Client: My target is TonB from Chromatiaceae, possibly just one domain of it: MHAGTTPSKRTESRTEQTGVDRPARPIAGNPPPRYPRRARRQGVEGRVLIRVVVGADGRVGATTLIESSGHRLLDDAALRAVARWRFAPAWQAGRAVAAQLTVPVIFRLESG

The starting binder is a nanobody: QVQLQESGGGLVQAGGSLRLSCVASGRTLSDYWMVWFRQAPGKERKFVAAIRGSDKLYAESVKGRFTISRDNAKNTVHLQMNSLKPEDTAVYYCHSGRGGGRPDYWGKGTQVTVSS

Folding the sequences together gives this model.
Amino acid sequence: MHAGTTPSKRTESRTEQTGVDRPARPIAGNPPPRYPRRARRQGVEGRVLIRVVVGADGRVGATTLIESSGHRLLDDAALRAVARWRFAPAWQAGRAVAAQLTVPVIFRLESG
Amino acid sequence: QVQLQESGGGLVQAGGSLRLSCVASGRTLSDYWMVWFRQAPGKERKFVAAIRGSDKLYAESVKGRFTISRDNAKNTVHLQMNSLKPEDTAVYYCHSGRGGGRPDYWGKGTQVTVSS
Repeated sequence: MHAGTTPSKRTESRTEQTGVDRPARPIAGNPPPRYPRRARRQGVEGRVLIRVVVGADGRVGATTLIESSGHRLLDDAALRAVARWRFAPAWQAGRAVAAQLTVPVIFRLESG
Repeated sequence: QVQLQESGGGLVQAGGSLRLSCVASGRTLSDYWMVWFRQAPGKERKFVAAIRGSDKLYAESVKGRFTISRDNAKNTVHLQMNSLKPEDTAVYYCHSGRGGGRPDYWGKGTQVTVSS
């Protein structure tokens, strides 16, 4: 847990808060997306960026594709997996809050 | 296929109110998250509020000022925006998505401008 407040160019109201701000993060136990069989056979790799809205209870509220891998199979696999993930919720002023975050999902084939 | 159309944007003075609507055509949206995002010039698109059934989510910056609601009979989602501030100035987008490989749907956006 990181304590302390590092100021940045925030709008304001910082001085009225008593808690430590913390972004939402995926939990360690989330299963990775399954590599689609056809994509593996074709040697297709890539990165998918997904915007995730996470509720105060850590559940996924919505997902949006920000950046395609260039391959629909990889994009779909990433979206399906992330929609089922759980998150540590964001915190502000000592309370869990709904927030969005960007989640990268990387598909790489083993070289050995 | 689903089409989303936002309405209700406009110019309003700080402290004022606006009510946005998002009408969906095609599939019934009662079981899906419907989300309002906003995008200020030069900024990333940001989550504002979301609704699924009776579950509602709000960004901290709008809590207590904005209220999201749904009229399932008209397949419409509303965003009541009270106590508007200049920093609420943005294009507001309605979004329908469920993840898991299902298509995302976006409206074209409606401009909200809050003057001081």

How does it sit?

Consultant: All structures and outcomes here come from a model's assessment of the interface, with nothing measured in an assay. Numbering is sequential along each chain.

The nanobody leans heavily on its framework. Its Phe37 rests against target Arg51, Trp106 against Thr64, and Glu60 against Gln92 and Val97. Its Phe47 covers target Val53 and Gln100, with a backbone hydrogen bond to the latter. From CDR1, Trp33 lies over target Gly61 and Ala62 and hydrogen-bonds to the Gly61 backbone. Leu57 in CDR2 meets target Gly55 and Ala98, while Gly100 in CDR3 bonds backbone to backbone with Leu79 in a target helix.

Client: What does mutating the binder's leucine 57 to phenylalanine do?

Consultant: Predicted affinity decreases sharply. Leucine fits against target Gly55 and Ala98, but with phenylalanine the model cannot place the binder reliably. The rigid ring may be too bulky for this spot.

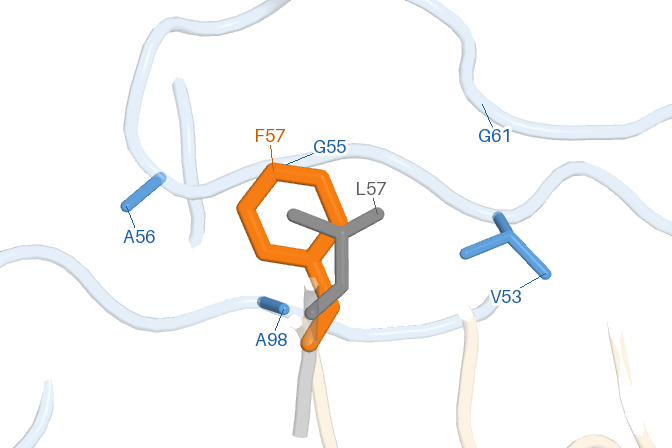
Leucine 57 to phenylalanine near target Val53, Gly55 and Ala98, with the old side chain gray, the new one orange and target residues blue. Each close-up shows one of several predicted models, with close polar atoms joined by dashes; the text goes by what most predictions agree on, which may be fewer bonds.

Client: And glycine 100 to serine, in CDR3?

Consultant: Predicted affinity is essentially unchanged. The backbone bond to target Leu79 gives way to a light touch on Arg80, so that bond seems dispensable. The starting design remains the current lead.

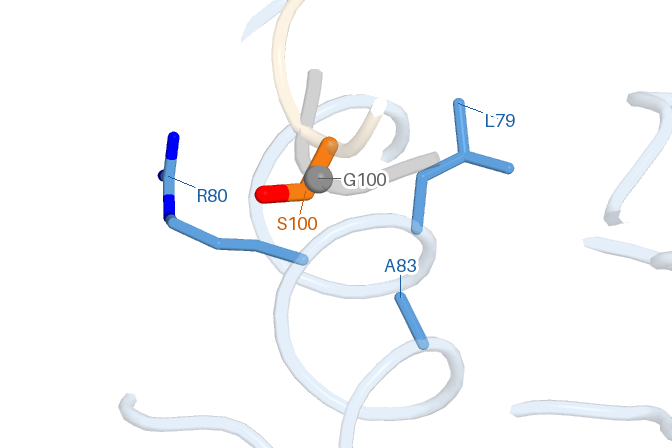
Glycine 100 to serine, with target Leu79, Arg80 and Ala83.

Client: Next door, glycine 99 to serine?

Consultant: This mutant is expected to be a stronger binder, and becomes the current lead. Glycine only grazes target Thr63, Leu79 and Ala83, whereas serine hydrogen-bonds to the Gly61 backbone. The binder's Gly100 also trades its bond with Leu79 for one with Thr63. A small hydroxyl group appears to help fasten CDR3 to this target strand.

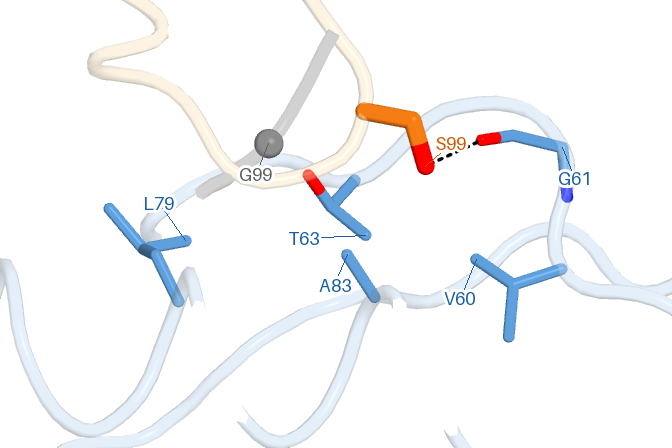
Glycine 99 to serine, with target Val60, Gly61 and Thr63.

Client: With Ser99 in place, what about glycine 100 to asparagine?

Consultant: Predicted affinity decreases. The new backbone bond to target Thr63 goes, asparagine merely brushes Arg80, and the binder shifts. Glycine may allow a loop shape that asparagine adopts less easily.

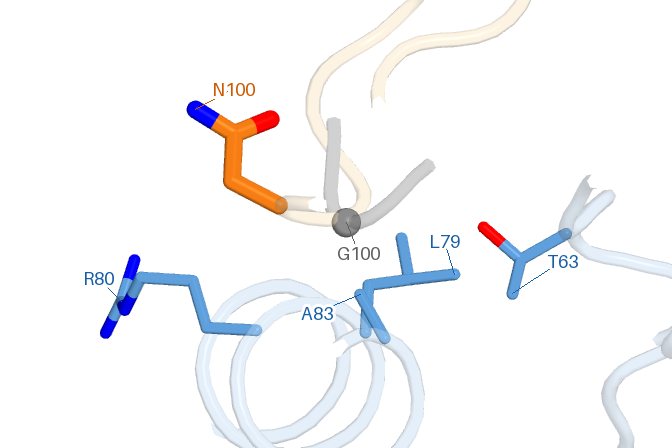
Glycine 100 to asparagine, with target Thr63, Leu79 and Arg80.

Client: Histidine 95 to serine, at the base of CDR3?

Consultant: Expect a much weaker binder. The histidine ring lies against target Thr64, and with serine no dependable arrangement emerges. The short side chain probably leaves a gap there.

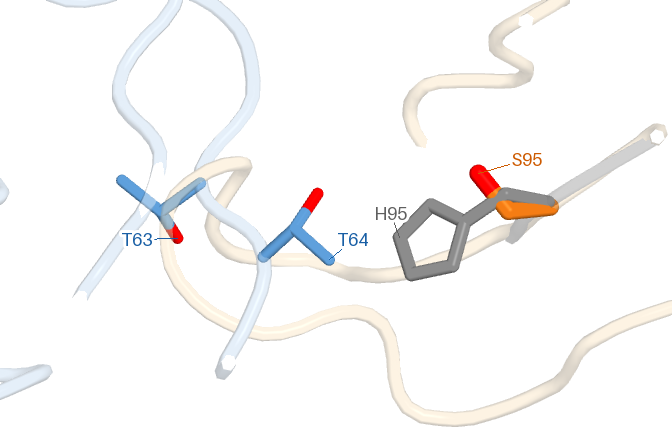
Histidine 95 to serine, laid onto the earlier design's pose, with target Thr63 and Thr64.

Client: How does arginine 102 to tryptophan fare, also in CDR3?

Consultant: It lowers predicted affinity. Arginine sits near the like-charged target Arg72, so replacing it might seem helpful, but tryptophan finds no lasting contact. Elsewhere, binder Leu57 leaves target Ala98, and binder Glu60 loses a salt bridge to target Arg95. The effect seems to spread across the interface.

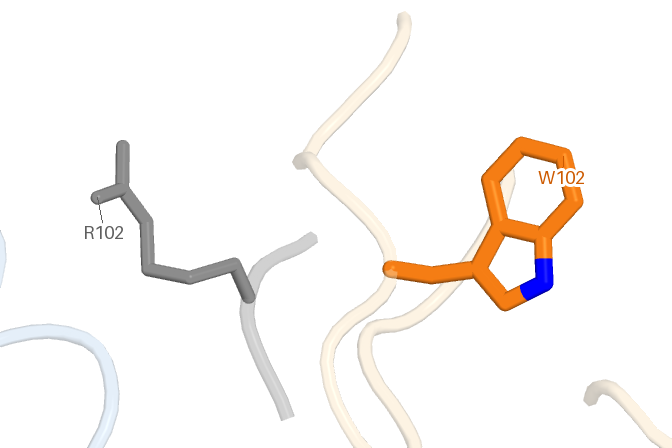
Arginine 102 to tryptophan, with the old binder laid onto the new pose and no target residue close enough to draw.

Client: Valine 35 to proline, in CDR1?

Consultant: The expected result is a weaker binder. Proline presses more closely on target Ala62 than valine does, but the binder moves and its Gly100 loses the bond to Thr63. Proline restricts the backbone and lacks an amide hydrogen, which may distort the nanobody here.

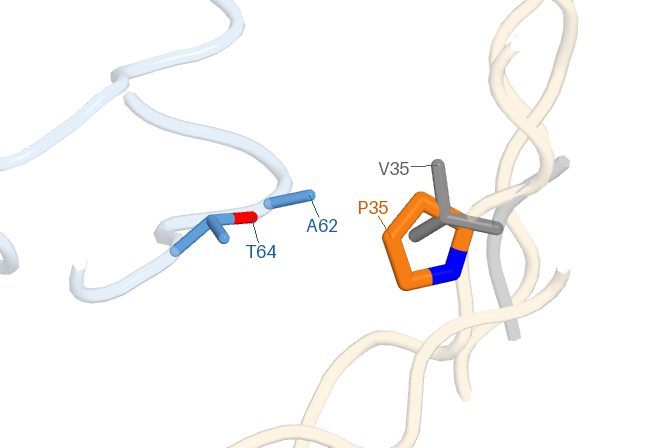
Valine 35 to proline, with target Ala62 and Thr64.

Client: Back in CDR3, arginine 98 to tyrosine?

Consultant: Predicted affinity holds about level. Arginine skims target Thr63, while tyrosine settles against Leu79 and Arg80. Meanwhile, binder Gly100 loses its Thr63 bond and binder Arg102 moves away from target Arg72. Gains and losses may cancel, and the current lead keeps Arg98.

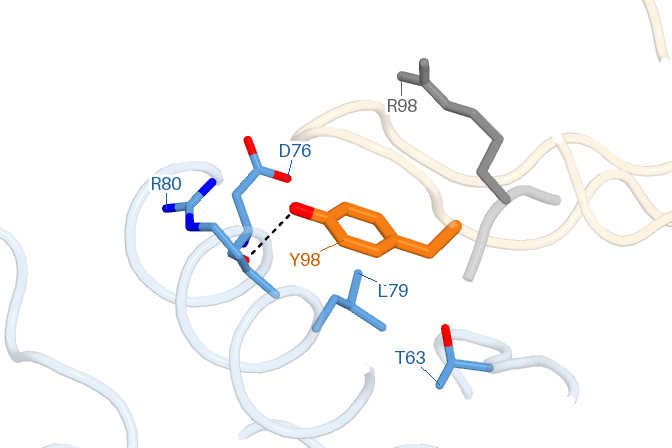
Arginine 98 to tyrosine, with target Thr63, Leu79 and Arg80.

Client: What about leucine 57 to alanine?

Consultant: There is a large decrease in predicted affinity. In the current lead, leucine contacts target Ala98, and with alanine the binder's placement becomes uncertain. Since phenylalanine also fares badly, the position seems to need a hydrophobic side chain of about leucine's size and shape.

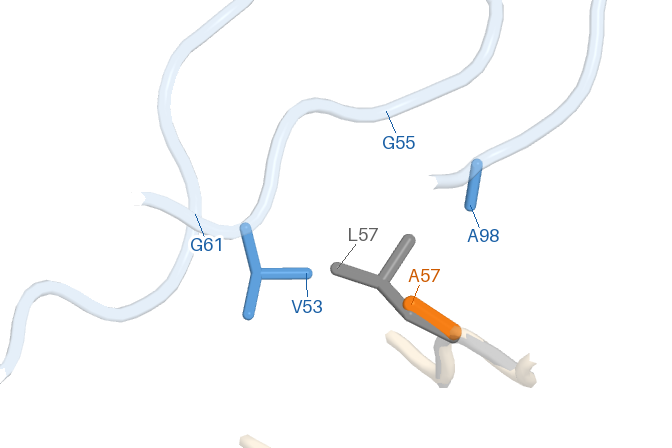
Leucine 57 to alanine, laid onto the earlier design's pose, with target Val53, Gly55 and Ala98.

Client: Its neighbor, tyrosine 58 to aspartate?

Consultant: That mutant is expected to bind more weakly. Tyrosine has only faint contact with target Ala98, and aspartate keeps none. The binder shifts, losing its Trp33 bond to target Gly61, its Phe47 bond to Gln100 and its Glu60 salt bridge to Arg95. The ring may support the binding face from within the nanobody.

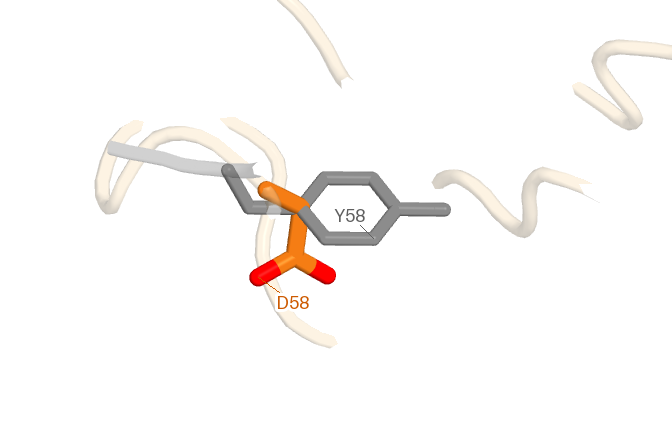
Tyrosine 58 to aspartate, with no target residue close enough to draw.

Client: Also in CDR2, lysine 56 to threonine?

Consultant: It makes no real difference to predicted affinity. Neither side chain engages the target consistently, which probably explains the tolerance. Lys56 stays.

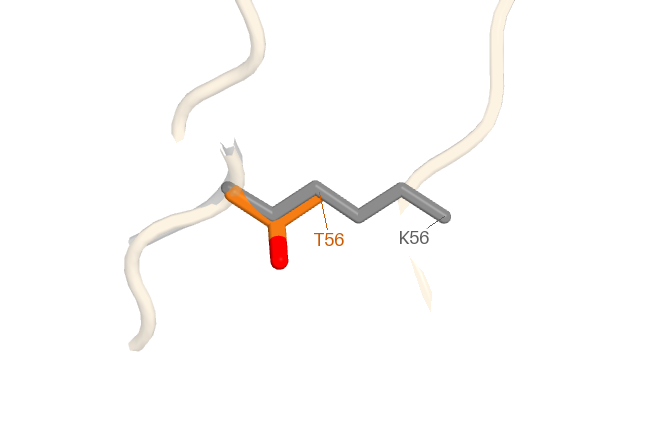
Lysine 56 to threonine, with no target residue within drawing range.

Client: And histidine 95 to tyrosine?

Consultant: Predicted affinity increases, making this the current lead, with both Ser99 and Tyr95. Tyrosine keeps a ring against target Thr64 and adds a hydrogen bond to the Thr63 backbone. Binder Phe37 now reaches Thr64 too. Together with the serine result, this suggests the site rewards a ring with a far-reaching polar tip.

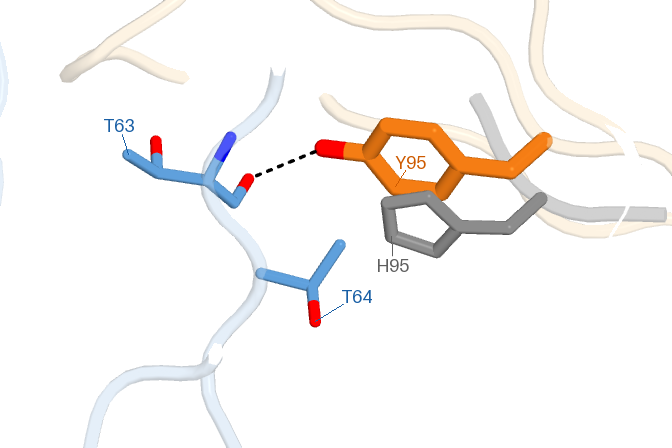
Histidine 95 to tyrosine, with target Thr63 and Thr64.

Client: On that design, arginine 102 to glycine?

Consultant: Predicted affinity falls steeply. In the current lead, the arginine is still near target Arg72 but also forms a salt bridge with Asp76. With glycine, the model finds no convincing complex. Neither replacement matches arginine, so its long, charged side chain appears useful despite the nearby positive charge.

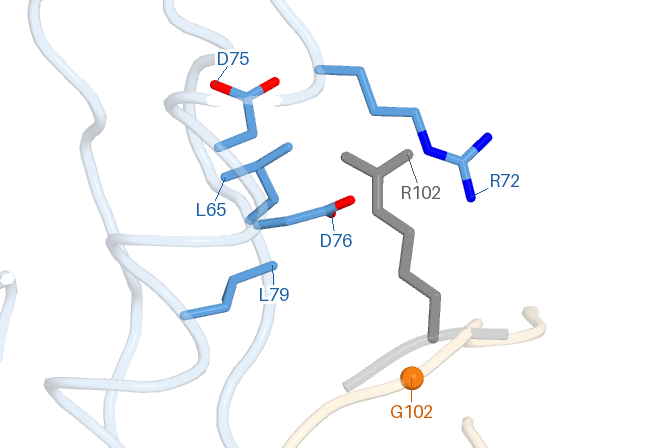
Arginine 102 to glycine, laid onto the earlier design's pose, with target Arg72, Asp75 and Asp76.

Client: Serine 99 to glutamate?

Consultant: A far weaker binder is expected. Serine's bond to the target Gly61 backbone is replaced by a salt bridge to Arg59, but with the nanobody docked differently. Glutamate is probably too long, or too highly charged, for the place serine occupies.

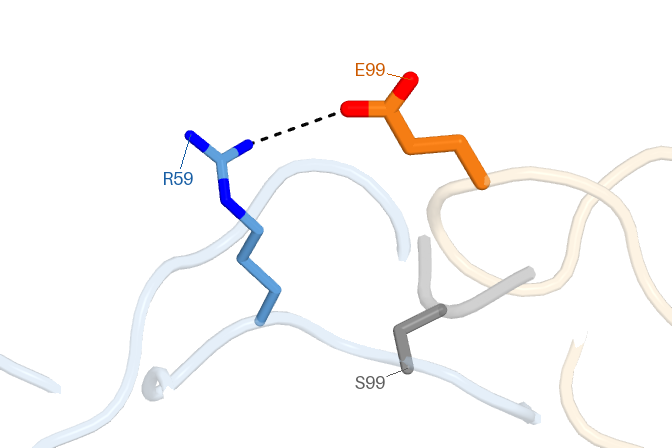
Serine 99 to glutamate, with the old binder laid onto the new pose and target Arg59 shown.

Client: What happens with glycine 100 to arginine?

Consultant: Predicted affinity goes down. The backbone bond to target Thr63 disappears, and arginine makes only glancing contact with the like-charged Arg80. Binder Glu60 also loses its salt bridge to target Arg95.

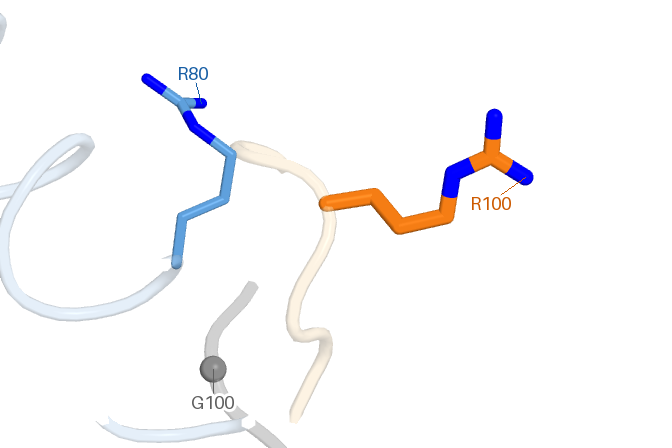
Glycine 100 to arginine, with the old binder laid onto the new pose and target Arg80 shown.

Client: And glycine 100 to alanine?

Consultant: This too is expected to be a weaker binder. Alanine nestles against target Leu79 and Arg80, but the Thr63 bond is gone again. With a small, neutral residue also losing ground, bulk and charge alone seem unlikely to explain this position.

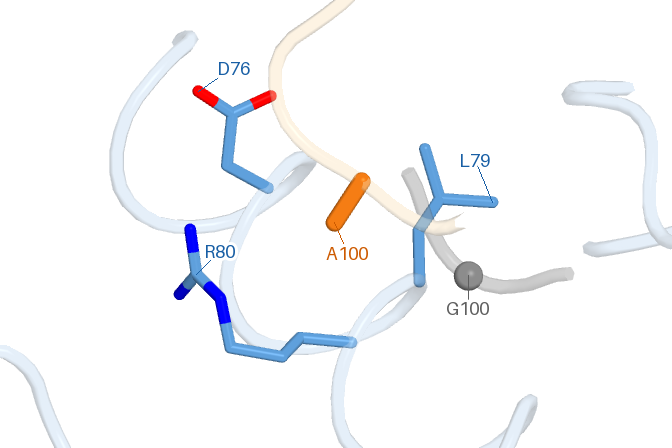
Glycine 100 to alanine, with the old binder laid onto the new pose, near target Asp76, Leu79 and Arg80.

Client: Alanine 59 to proline, in CDR2?

Consultant: Predicted affinity increases greatly, and this mutant becomes the current lead. Alanine has no regular target contact, and proline just grazes Ala98, while binder Phe47 gains contact with target Ala99. These small changes hardly explain so large an effect. Proline may stiffen the backbone in a shape that suits the target.

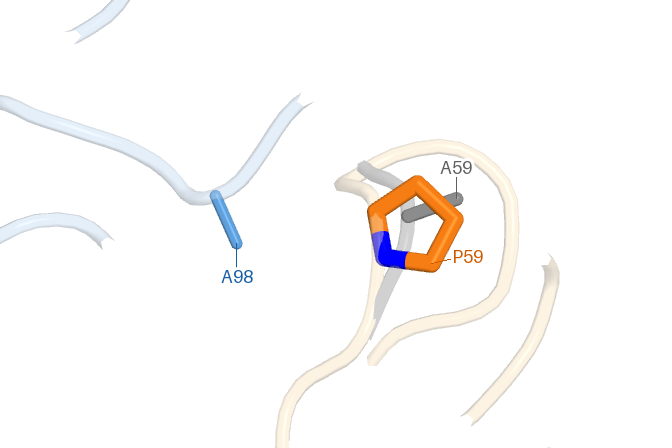
Alanine 59 to proline, with target Ala98.

Client: With Pro59 included, glycine 100 to aspartate?

Consultant: Predicted affinity stays about the same, so Gly100 is kept. Aspartate gives up the backbone bond to target Thr63 and lightly touches Thr63, Leu79, Arg80 and Ala83. However, the backbone of binder Ser99 now bonds to Thr63. That may supply the compensation missing with asparagine, arginine and alanine, though those mutants come from earlier leads.

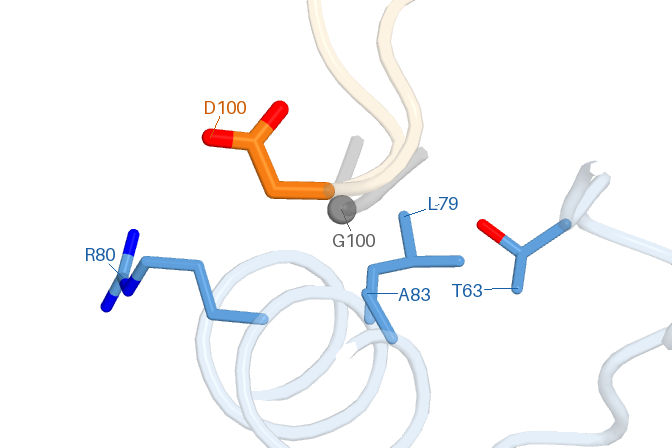
Glycine 100 to aspartate, with target Thr63, Leu79, Arg80 and Ala83.

Client: Which design is best overall?

Consultant: The one combining glycine 99 to serine, histidine 95 to tyrosine and alanine 59 to proline. It is expected to be a much stronger binder than the start, and its interface is modelled with confidence.

Its sequence is: QVQLQESGGGLVQAGGSLRLSCVASGRTLSDYWMVWFRQAPGKERKFVAAIRGSDKLYPESVKGRFTISRDNAKNTVHLQMNSLKPEDTAVYYCYSGRSGGRPDYWGKGTQVTVSS

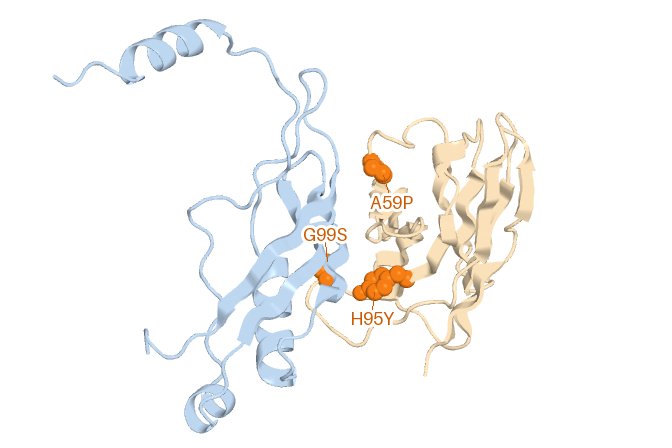
The whole final complex, with the target pale blue, the binder pale orange and side chains that differ from the start as orange spheres.

Client: So what does this target want from a binder?

Consultant: The predictions favor aromatic cover on its strands, combined with hydrogen bonds to its backbone. Along target Gly61 to Thr64, binder Trp33 covers Gly61 and Ala62, while Phe37, Tyr95 and Trp106 gather around Thr64. Position 95 does best with a hydroxyl-tipped ring reaching Thr63, and position 99 with a small hydroxyl side chain reaching Gly61. Glycine at 100 adds a backbone bond to Thr63, and no substitution tried improves on it.

The framework holds the other side. Binder Phe47 spans target Val53 and Ala98 to Gln100, the Arg45 backbone bonds to Arg51 and Gln100, and Glu60 lies against Gln92 and Val97. The predictions also favor Leu57, Tyr58, Pro59 and Arg102 in the binder, although none is a prominent contact in the final complex.

They argue against shrinking binder position 95, putting phenylalanine or alanine at 57, placing aspartate at 58 or glutamate at 99, introducing proline at 35, and swapping Arg102 for tryptophan or glycine. Extra contact with the target helix at Leu79 and Arg80 brings no predicted gain in these mutants, where it comes at the cost of a bond to the Thr63 strand.